# Fitting a minibinder to a staphylococcal AMP-binding protein

The target is an AMP-binding protein from Staphylococcaceae, possibly just one domain of it. Its site spans helices, strands and loops, mixing hydrophobic side chains with polar and charged ones.

Target sequence: MKDIVYSLIENEKNYPDQIAIRHNDETINYRELNQYTNRLAELIKDSQSPLIVYGHMSPYMIVGMLASLKAGCGYVPIDVSMPEDRISSIIEKVEPDYTLNTTESLLDIKHNHIFDLNIFNDMDTS

Our starting point is a 63-residue minibinder with five strands: SLTVTERRDGNSLEITFIDEDSGDTITLLIEEDDNGIATITYTFKSGDDDEEETDTVELILRN

Structure prediction before any mutation:
Amino acid sequence: MKDIVYSLIENEKNYPDQIAIRHNDETINYRELNQYTNRLAELIKDSQSPLIVYGHMSPYMIVGMLASLKAGCGYVPIDVSMPEDRISSIIEKVEPDYTLNTTESLLDIKHNHIFDLNIFNDMDTS
Amino acid sequence: SLTVTERRDGNSLEITFIDEDSGDTITLLIEEDDNGIATITYTFKSGDDDEEETDTVELILRN
Repeated sequence: MKDIVYSLIENEKNYPDQIAIRHNDETINYRELNQYTNRLAELIKDSQSPLIVYGHMSPYMIVGMLASLKAGCGYVPIDVSMPEDRISSIIEKVEPDYTLNTTESLLDIKHNHIFDLNIFNDMDTS
Repeated sequence: SLTVTERRDGNSLEITFIDEDSGDTITLLIEEDDNGIATITYTFKSGDDDEEETDTVELILRN
């Protein structure tokens, strides 16, 4: 995993406008990947617990995983198909400081700061 | 109660997240081909039944 992160950082330096991640019609280039993962890593840098990444497979699940590696914390995915009581059980076990919600659905988790994908919207120019 | 395992085998890396209480698992299988394209396969398996959901993302490494 860390070897892959190193390769992605080097590719951002060399090929910023090339596609790094593709899932169906959804893509992220290397510049976006670096910006998004650095932004999230900064937001979670003081976390004492794994980052919860809620959703299903998308480029932003990968963004969450890479950001957790950059921040030096763990990573725990939660699938959208899990029942609420099961999600709550995982939250009690992990005691996360932060969650990235990669979906367009509202997610209500007590005692946890939840980031939506809108945290990336202000970064995509300049 | 949450277990994370990692298995590395040649050009592949498998990370499995296991909720021991429910039996739910999420597996990330990362496989790199000779052209520098990695496939990340996400598999969710519910502990309540035998159903699996699988999806795949391409990660382009250019190595």

All structures and outcomes here come from a prediction model, with no experimental check. Each variant is built on the working design, the best so far, and compared with it.

## Strand 3 and the amino-terminal side

Binder Ile26, in strand 3, rests against the target's Pro77, Ile78 and Met82. Is I26D predicted to enhance affinity, reduce it or be neutral? It reduces predicted affinity. The model cannot place the binder confidently, probably because a charged carboxylate is costly to bury among hydrophobic groups.

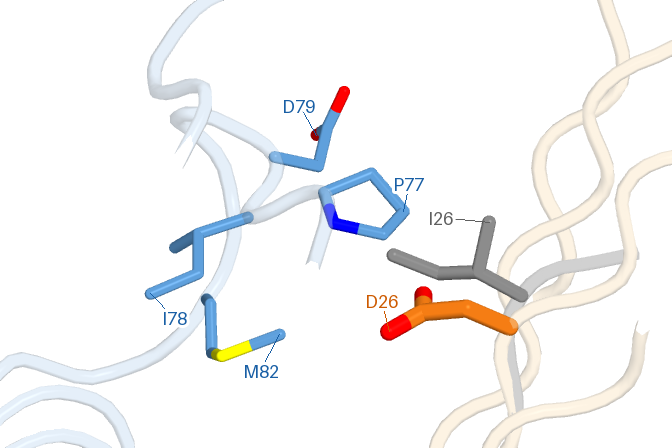
I26D beside target Pro77, Ile78, Asp79 and Met82, with the old side chain gray, the new one orange and target residues blue. Only one of the repeated predictions is pictured each time, with dashes for its possible hydrogen bonds; the description keeps to bonds found in a majority of the models.

In strand 1, binder Arg8 only grazes the target's Met1. Is predicted binding preserved, improved or reduced after R8F? Preserved. The phenylalanine finds no lasting partner, suggesting a peripheral position. We keep arginine.

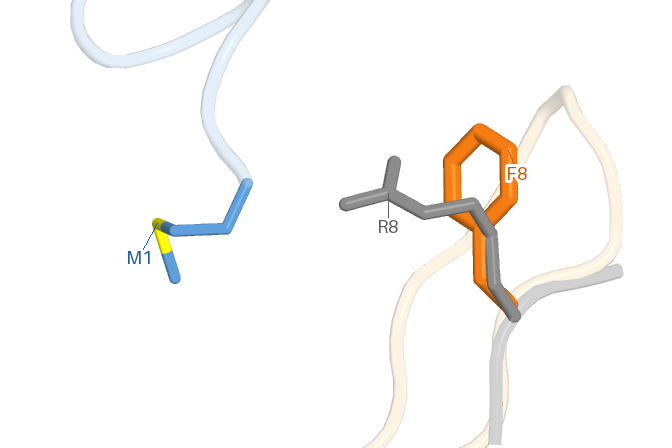
R8F near target Met1.

Binder Asp24, in strand 3, lies against the target's Arg86 in a salt bridge. Does D24N make a stronger or weaker predicted binder? A weaker one, with no reliable placement. Asparagine is similar in shape but neutral, so the negative charge is probably what matters.

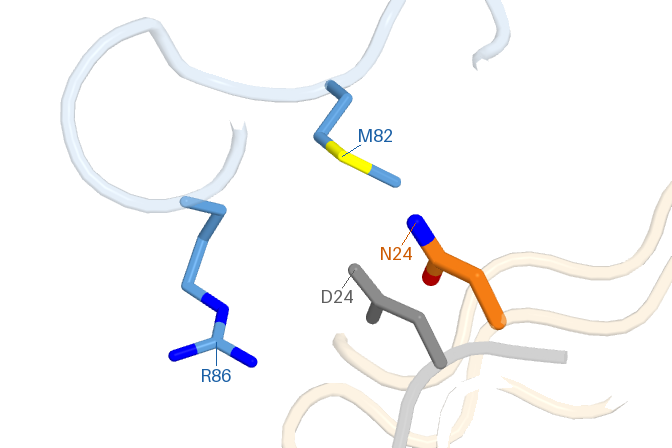
D24N with target Met82 and Arg86.

## Strand 4 and the target's Asp79

Binder Tyr42 touches the target's His56 and Met57 and hydrogen-bonds to Asp79. Should Y42R be avoided? Yes, predicted binding drops, and the binder's position becomes uncertain. Arginine could in principle pair with Asp79, but this partly hydrophobic spot seems to suit an uncharged side chain.

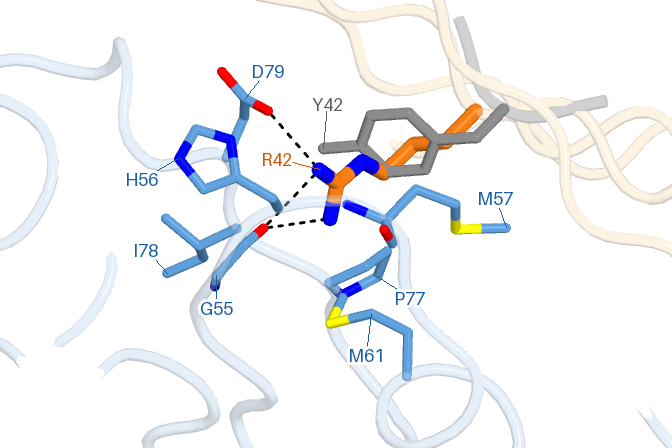
Y42R among target His56, Met57, Met61 and Asp79.

True or false: Y42M, replacing that same tyrosine, boosts predicted affinity. True, it goes up. Methionine gives up the hydrogen bond but still touches all three target residues and adds Met61, while binder Leu28 gains target Met65. Flexible hydrophobic packing apparently outweighs the lost bond. Y42M joins the working design.

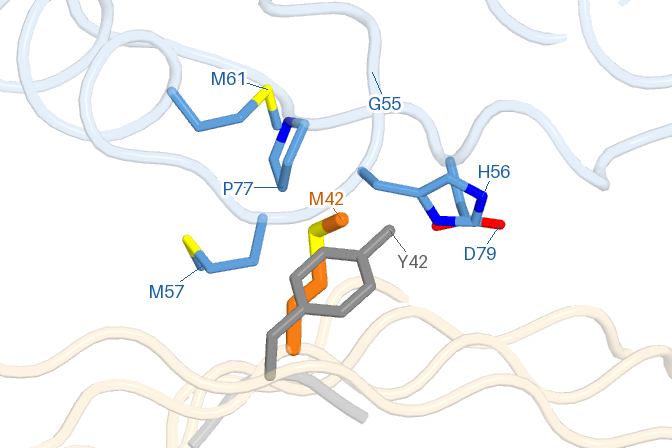
Y42M among target His56, Met57, Met61 and Asp79.

Further along, binder Phe44 covers the target's Asp79, Ser81 and Met82. Does F44Y make the modelled association less stable? No, it becomes more stable, and we carry the edit forward. Tyrosine keeps the same partners, and its hydroxyl may suit their partly polar surface, though it shows no hydrogen bond to them. Elsewhere, binder Asp19 gains a hydrogen bond to target Ser89, while binder Ile40 loses target Ile62.

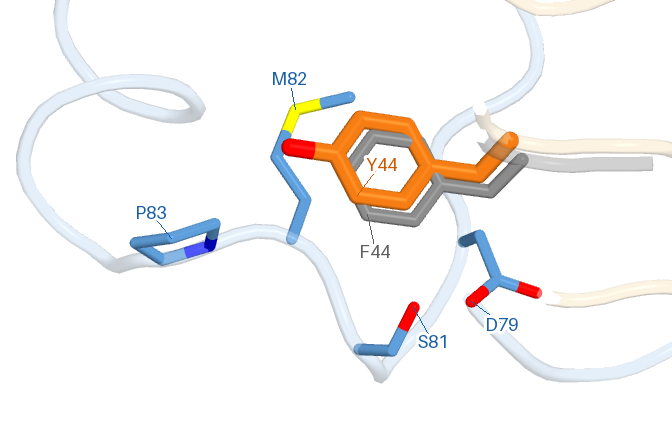
F44Y against target Asp79, Ser81, Met82 and Pro83.

## Strand 5 and the neighbouring sheet

Binder Val57, in strand 5, sits among the target's His23, Met57, Ser58 and Ile62. Is V57A affinity-enhancing, affinity-reducing or neutral in the model? Affinity-reducing. Alanine reaches only His23 and Met57, so it probably leaves the hollow underfilled.

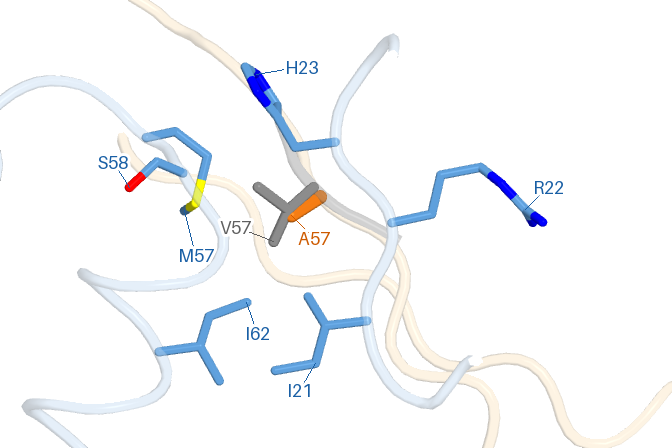
V57A with target His23, Met57, Ser58 and Ile62.

Binder Asp24 pairs with target Arg86, and binder Glu53, in strand 5, touches target Ser81. Is predicted binding preserved, improved or reduced by D24N with E53Q? Greatly reduced, with no dependable placement. D24N already hurt an earlier design, so the lost salt bridge is a likely contributor, but E53Q's share is unknown.

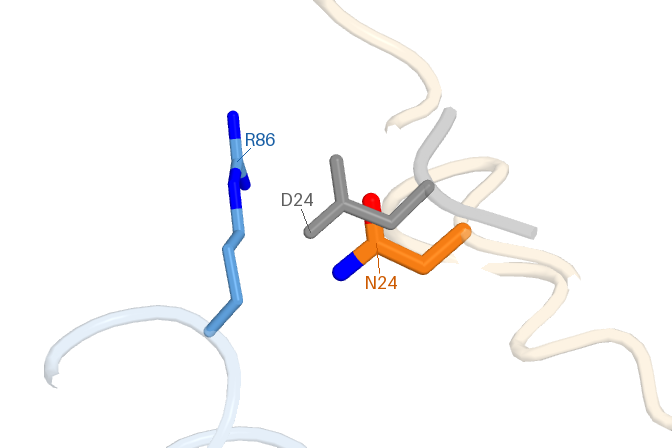
D24N beside target Arg86.

Binder Leu59 touches the target's Ile21 and Ile62. Next door, binder Ile60 meets target Ile19, and its backbone hydrogen-bonds to Ala20 and Tyr30. Does L59H with I60M give a stronger or weaker predicted binder? A weaker one. The binder shifts, and neither new residue holds a steady contact. A polar histidine among hydrophobic groups could be responsible, as could losing a strand-favoring isoleucine; the pair cannot tell us which.

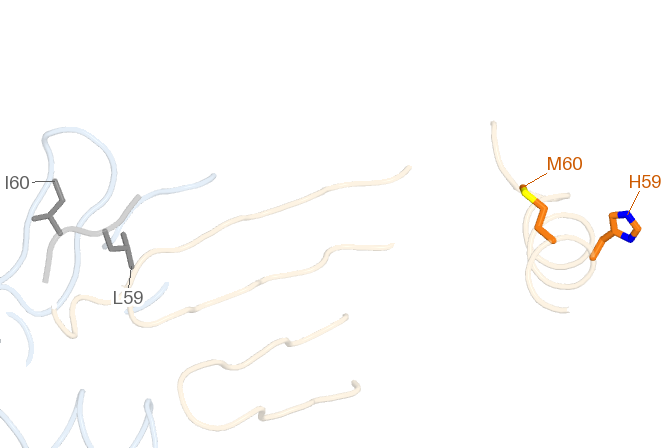
L59H and I60M, with the old binder laid onto the new pose and no target residue close enough to draw.

Back in strand 4, binder Tyr44 spans the target's Asp79, Ser81 and Met82. Should Y44V be avoided? Yes, predicted binding falls sharply. Valine retains only Asp79, and binder Asp19 loses its hydrogen bond to target Ser89. Since phenylalanine and tyrosine both span the patch, a ring's breadth seems important.

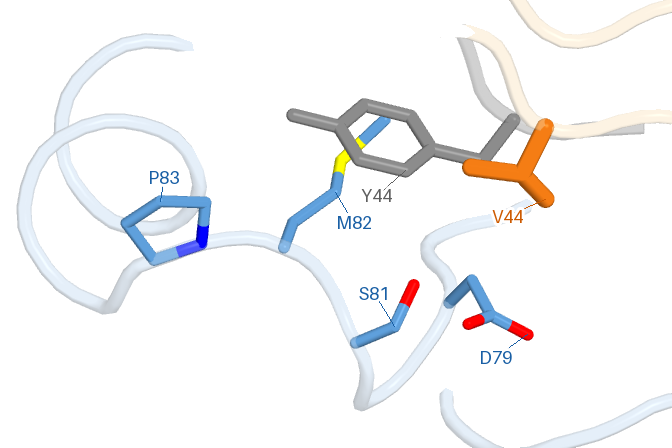
Y44V with target Asp79, Ser81, Met82 and Pro83.

Binder Glu53 meets target Ser81, and binder Leu59 meets target Ile21 and Ile62. True or false: E53V with L59I raises predicted affinity. True, and both enter the working design. Val53 still touches Ser81, Ile59 switches to target Leu8, and binder Ile30 gains target Ile4. Both new residues are beta-branched, which favors strands, and E53V removes a negative charge that started out near target Asp79. Either may help, but neither edit is tested alone.

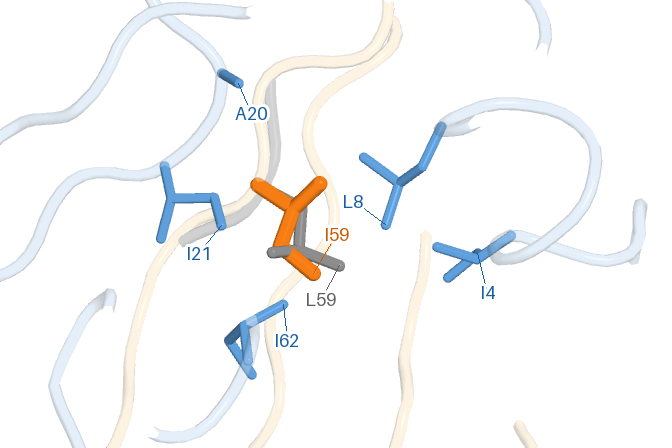
L59I among target Ile4, Leu8, Ile21 and Ile62.

## Across the binding face and its rim

Binder Glu52, in strand 5, has no regular partner on the target. Does E52P make the modelled association less stable? No, stability is about the same. Proline makes no lasting contact either, and although it often disrupts strands, it seems tolerated here. Glutamate stays.

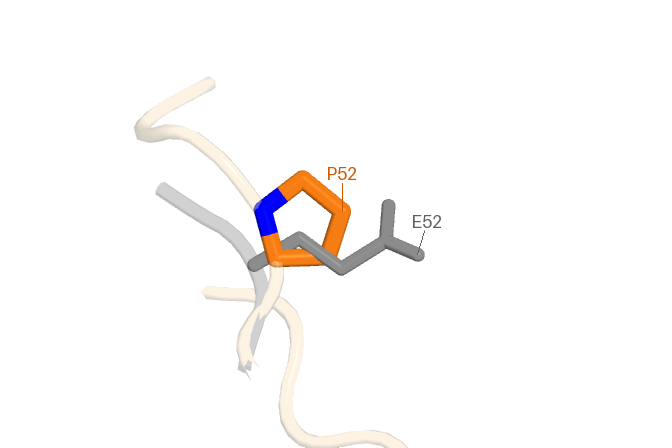
E52P, with no target residue close enough to draw.

Binder Phe17, in strand 2, lies over the target's Tyr75, Val76 and Pro77. Binder Asp55, in strand 5, hydrogen-bonds to target His23 and touches target Met57. Does F17M with D55E enhance predicted affinity, reduce it or leave it alone? It reduces it greatly, and the model finds no convincing arrangement. Losing the flat ring, lengthening the acid so it misses His23, or both could explain this.

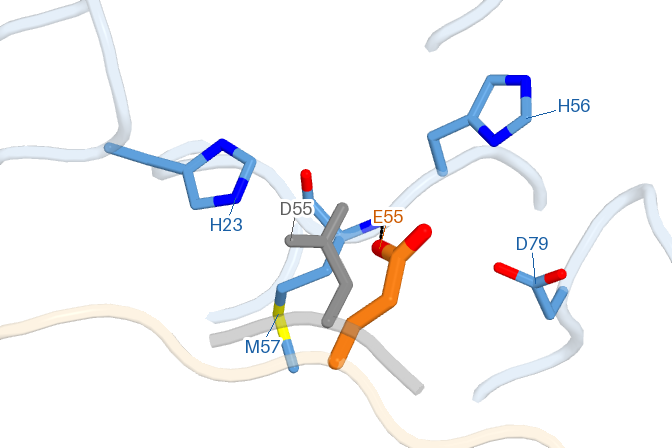
D55E near target His23, His56, Met57 and Asp79.

In strand 3, binder Ile30 touches the target's Ile4. Is predicted binding preserved, improved or reduced after I30M? Preserved. Methionine contacts target Met1 instead, while binder Ala38 takes over from binder Leu61 against Ile4. This looks like an even trade of hydrophobic contacts, and isoleucine stays.

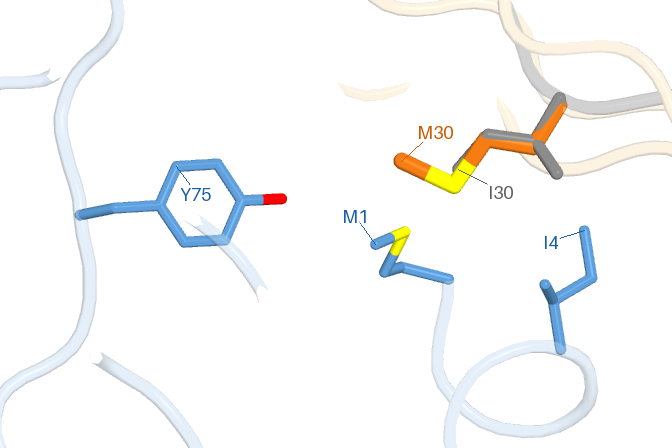
I30M with target Met1, Ile4 and Tyr75.

Binder Val57 now contacts the target's Ile21, His23, Met57, Ser58 and Ile62. Does V57M make a stronger or weaker predicted binder? A much weaker one. The methionine keeps all those partners and adds target Pro59, yet binder Asp19 loses its hydrogen bond to target Ser89. The longer side chain may crowd the hollow and nudge the sheet. Together with V57A, this suggests a valine-sized space.

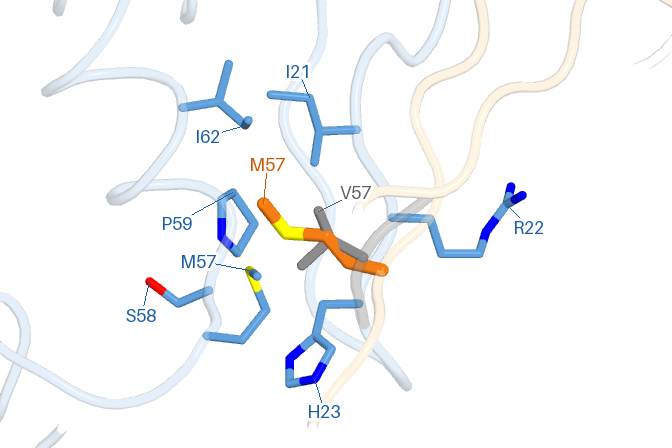
V57M among target Ile21, His23, Met57, Ser58, Pro59 and Ile62.

Binder Asp19, in strand 2, hydrogen-bonds to target Ser89 and forms a salt bridge with Lys93, while binder Val53 touches target Ser81. Should D19N with V53I be avoided? Not necessarily; the pair is predicted to be neutral, and we leave it behind. Asn19 keeps the hydrogen bond and still touches Lys93 without the salt bridge, and Ile53 just brushes target His56, Asp79 and Ser81. That charge may be dispensable, unless the edits offset each other.

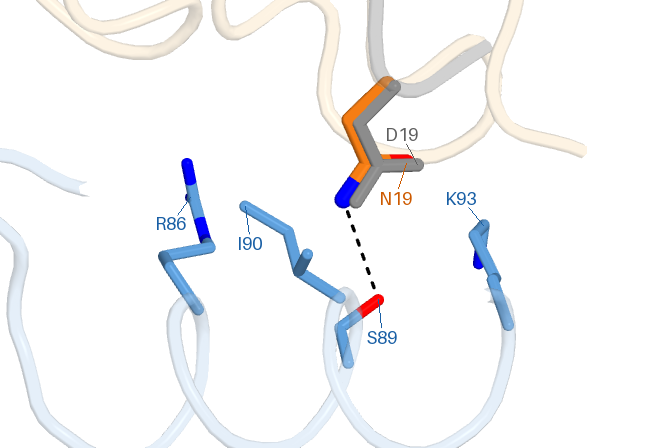
D19N with target Arg86, Ser89, Ile90 and Lys93.

Binder Asn11 sits in a loop without a steady target contact. True or false: N11Q boosts predicted affinity. False; it stays level. Glutamine also finds no partner, and a new hydrogen bond elsewhere, from binder Asn63 to target Gln18, brings no evident gain. Asparagine stays.

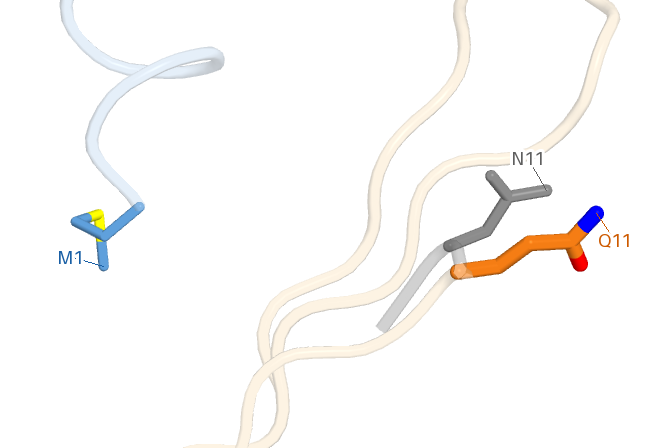
N11Q near target Met1.

## What this target wants

The best design carries Y42M, F44Y, E53V and L59I. It is predicted to bind far better than the starting design, with a confidently modelled interface.

Final sequence: SLTVTERRDGNSLEITFIDEDSGDTITLLIEEDDNGIATITMTYKSGDDDEEVTDTVEIILRN

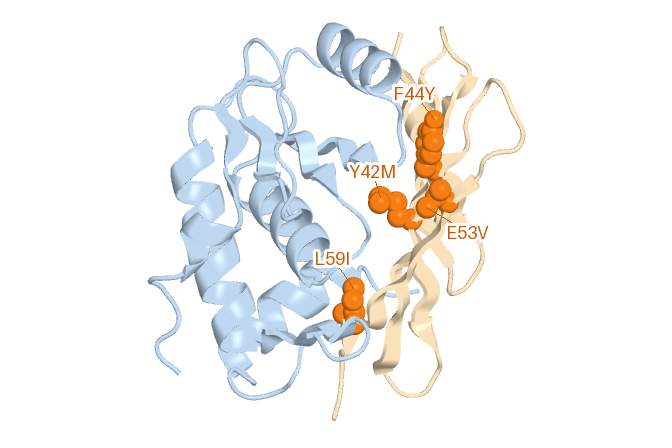
The final complex, with the target pale blue, the binder pale orange and side chains that differ from the start as orange spheres.

The predictions favor a largely hydrophobic sheet face with closely fitted side chains. On the binder, that means isoleucine at 26 against target Pro77, Ile78 and Met82, methionine at 42 reaching target Met57 and Met61, and an aromatic ring at 44, preferably tyrosine, across target Asp79, Ser81 and Met82. Position 57 does best with valine, and valine at 53 with isoleucine at 59 is favored as a pair.

Among the polar contacts, the clearest preference is a negative charge at binder position 24, facing target Arg86. Binder Phe17, Asp55 and Ile60 are also worth keeping, the last for its place in strand 5's backbone pairing with the target, though each was changed only alongside another edit.

The predictions argue against aspartate at binder position 26, arginine at 42, neutralizing 24, shrinking 44, and going smaller or larger at 57. Binder positions 8, 11, 30 and 52 accept the substitutions tried with little predicted change.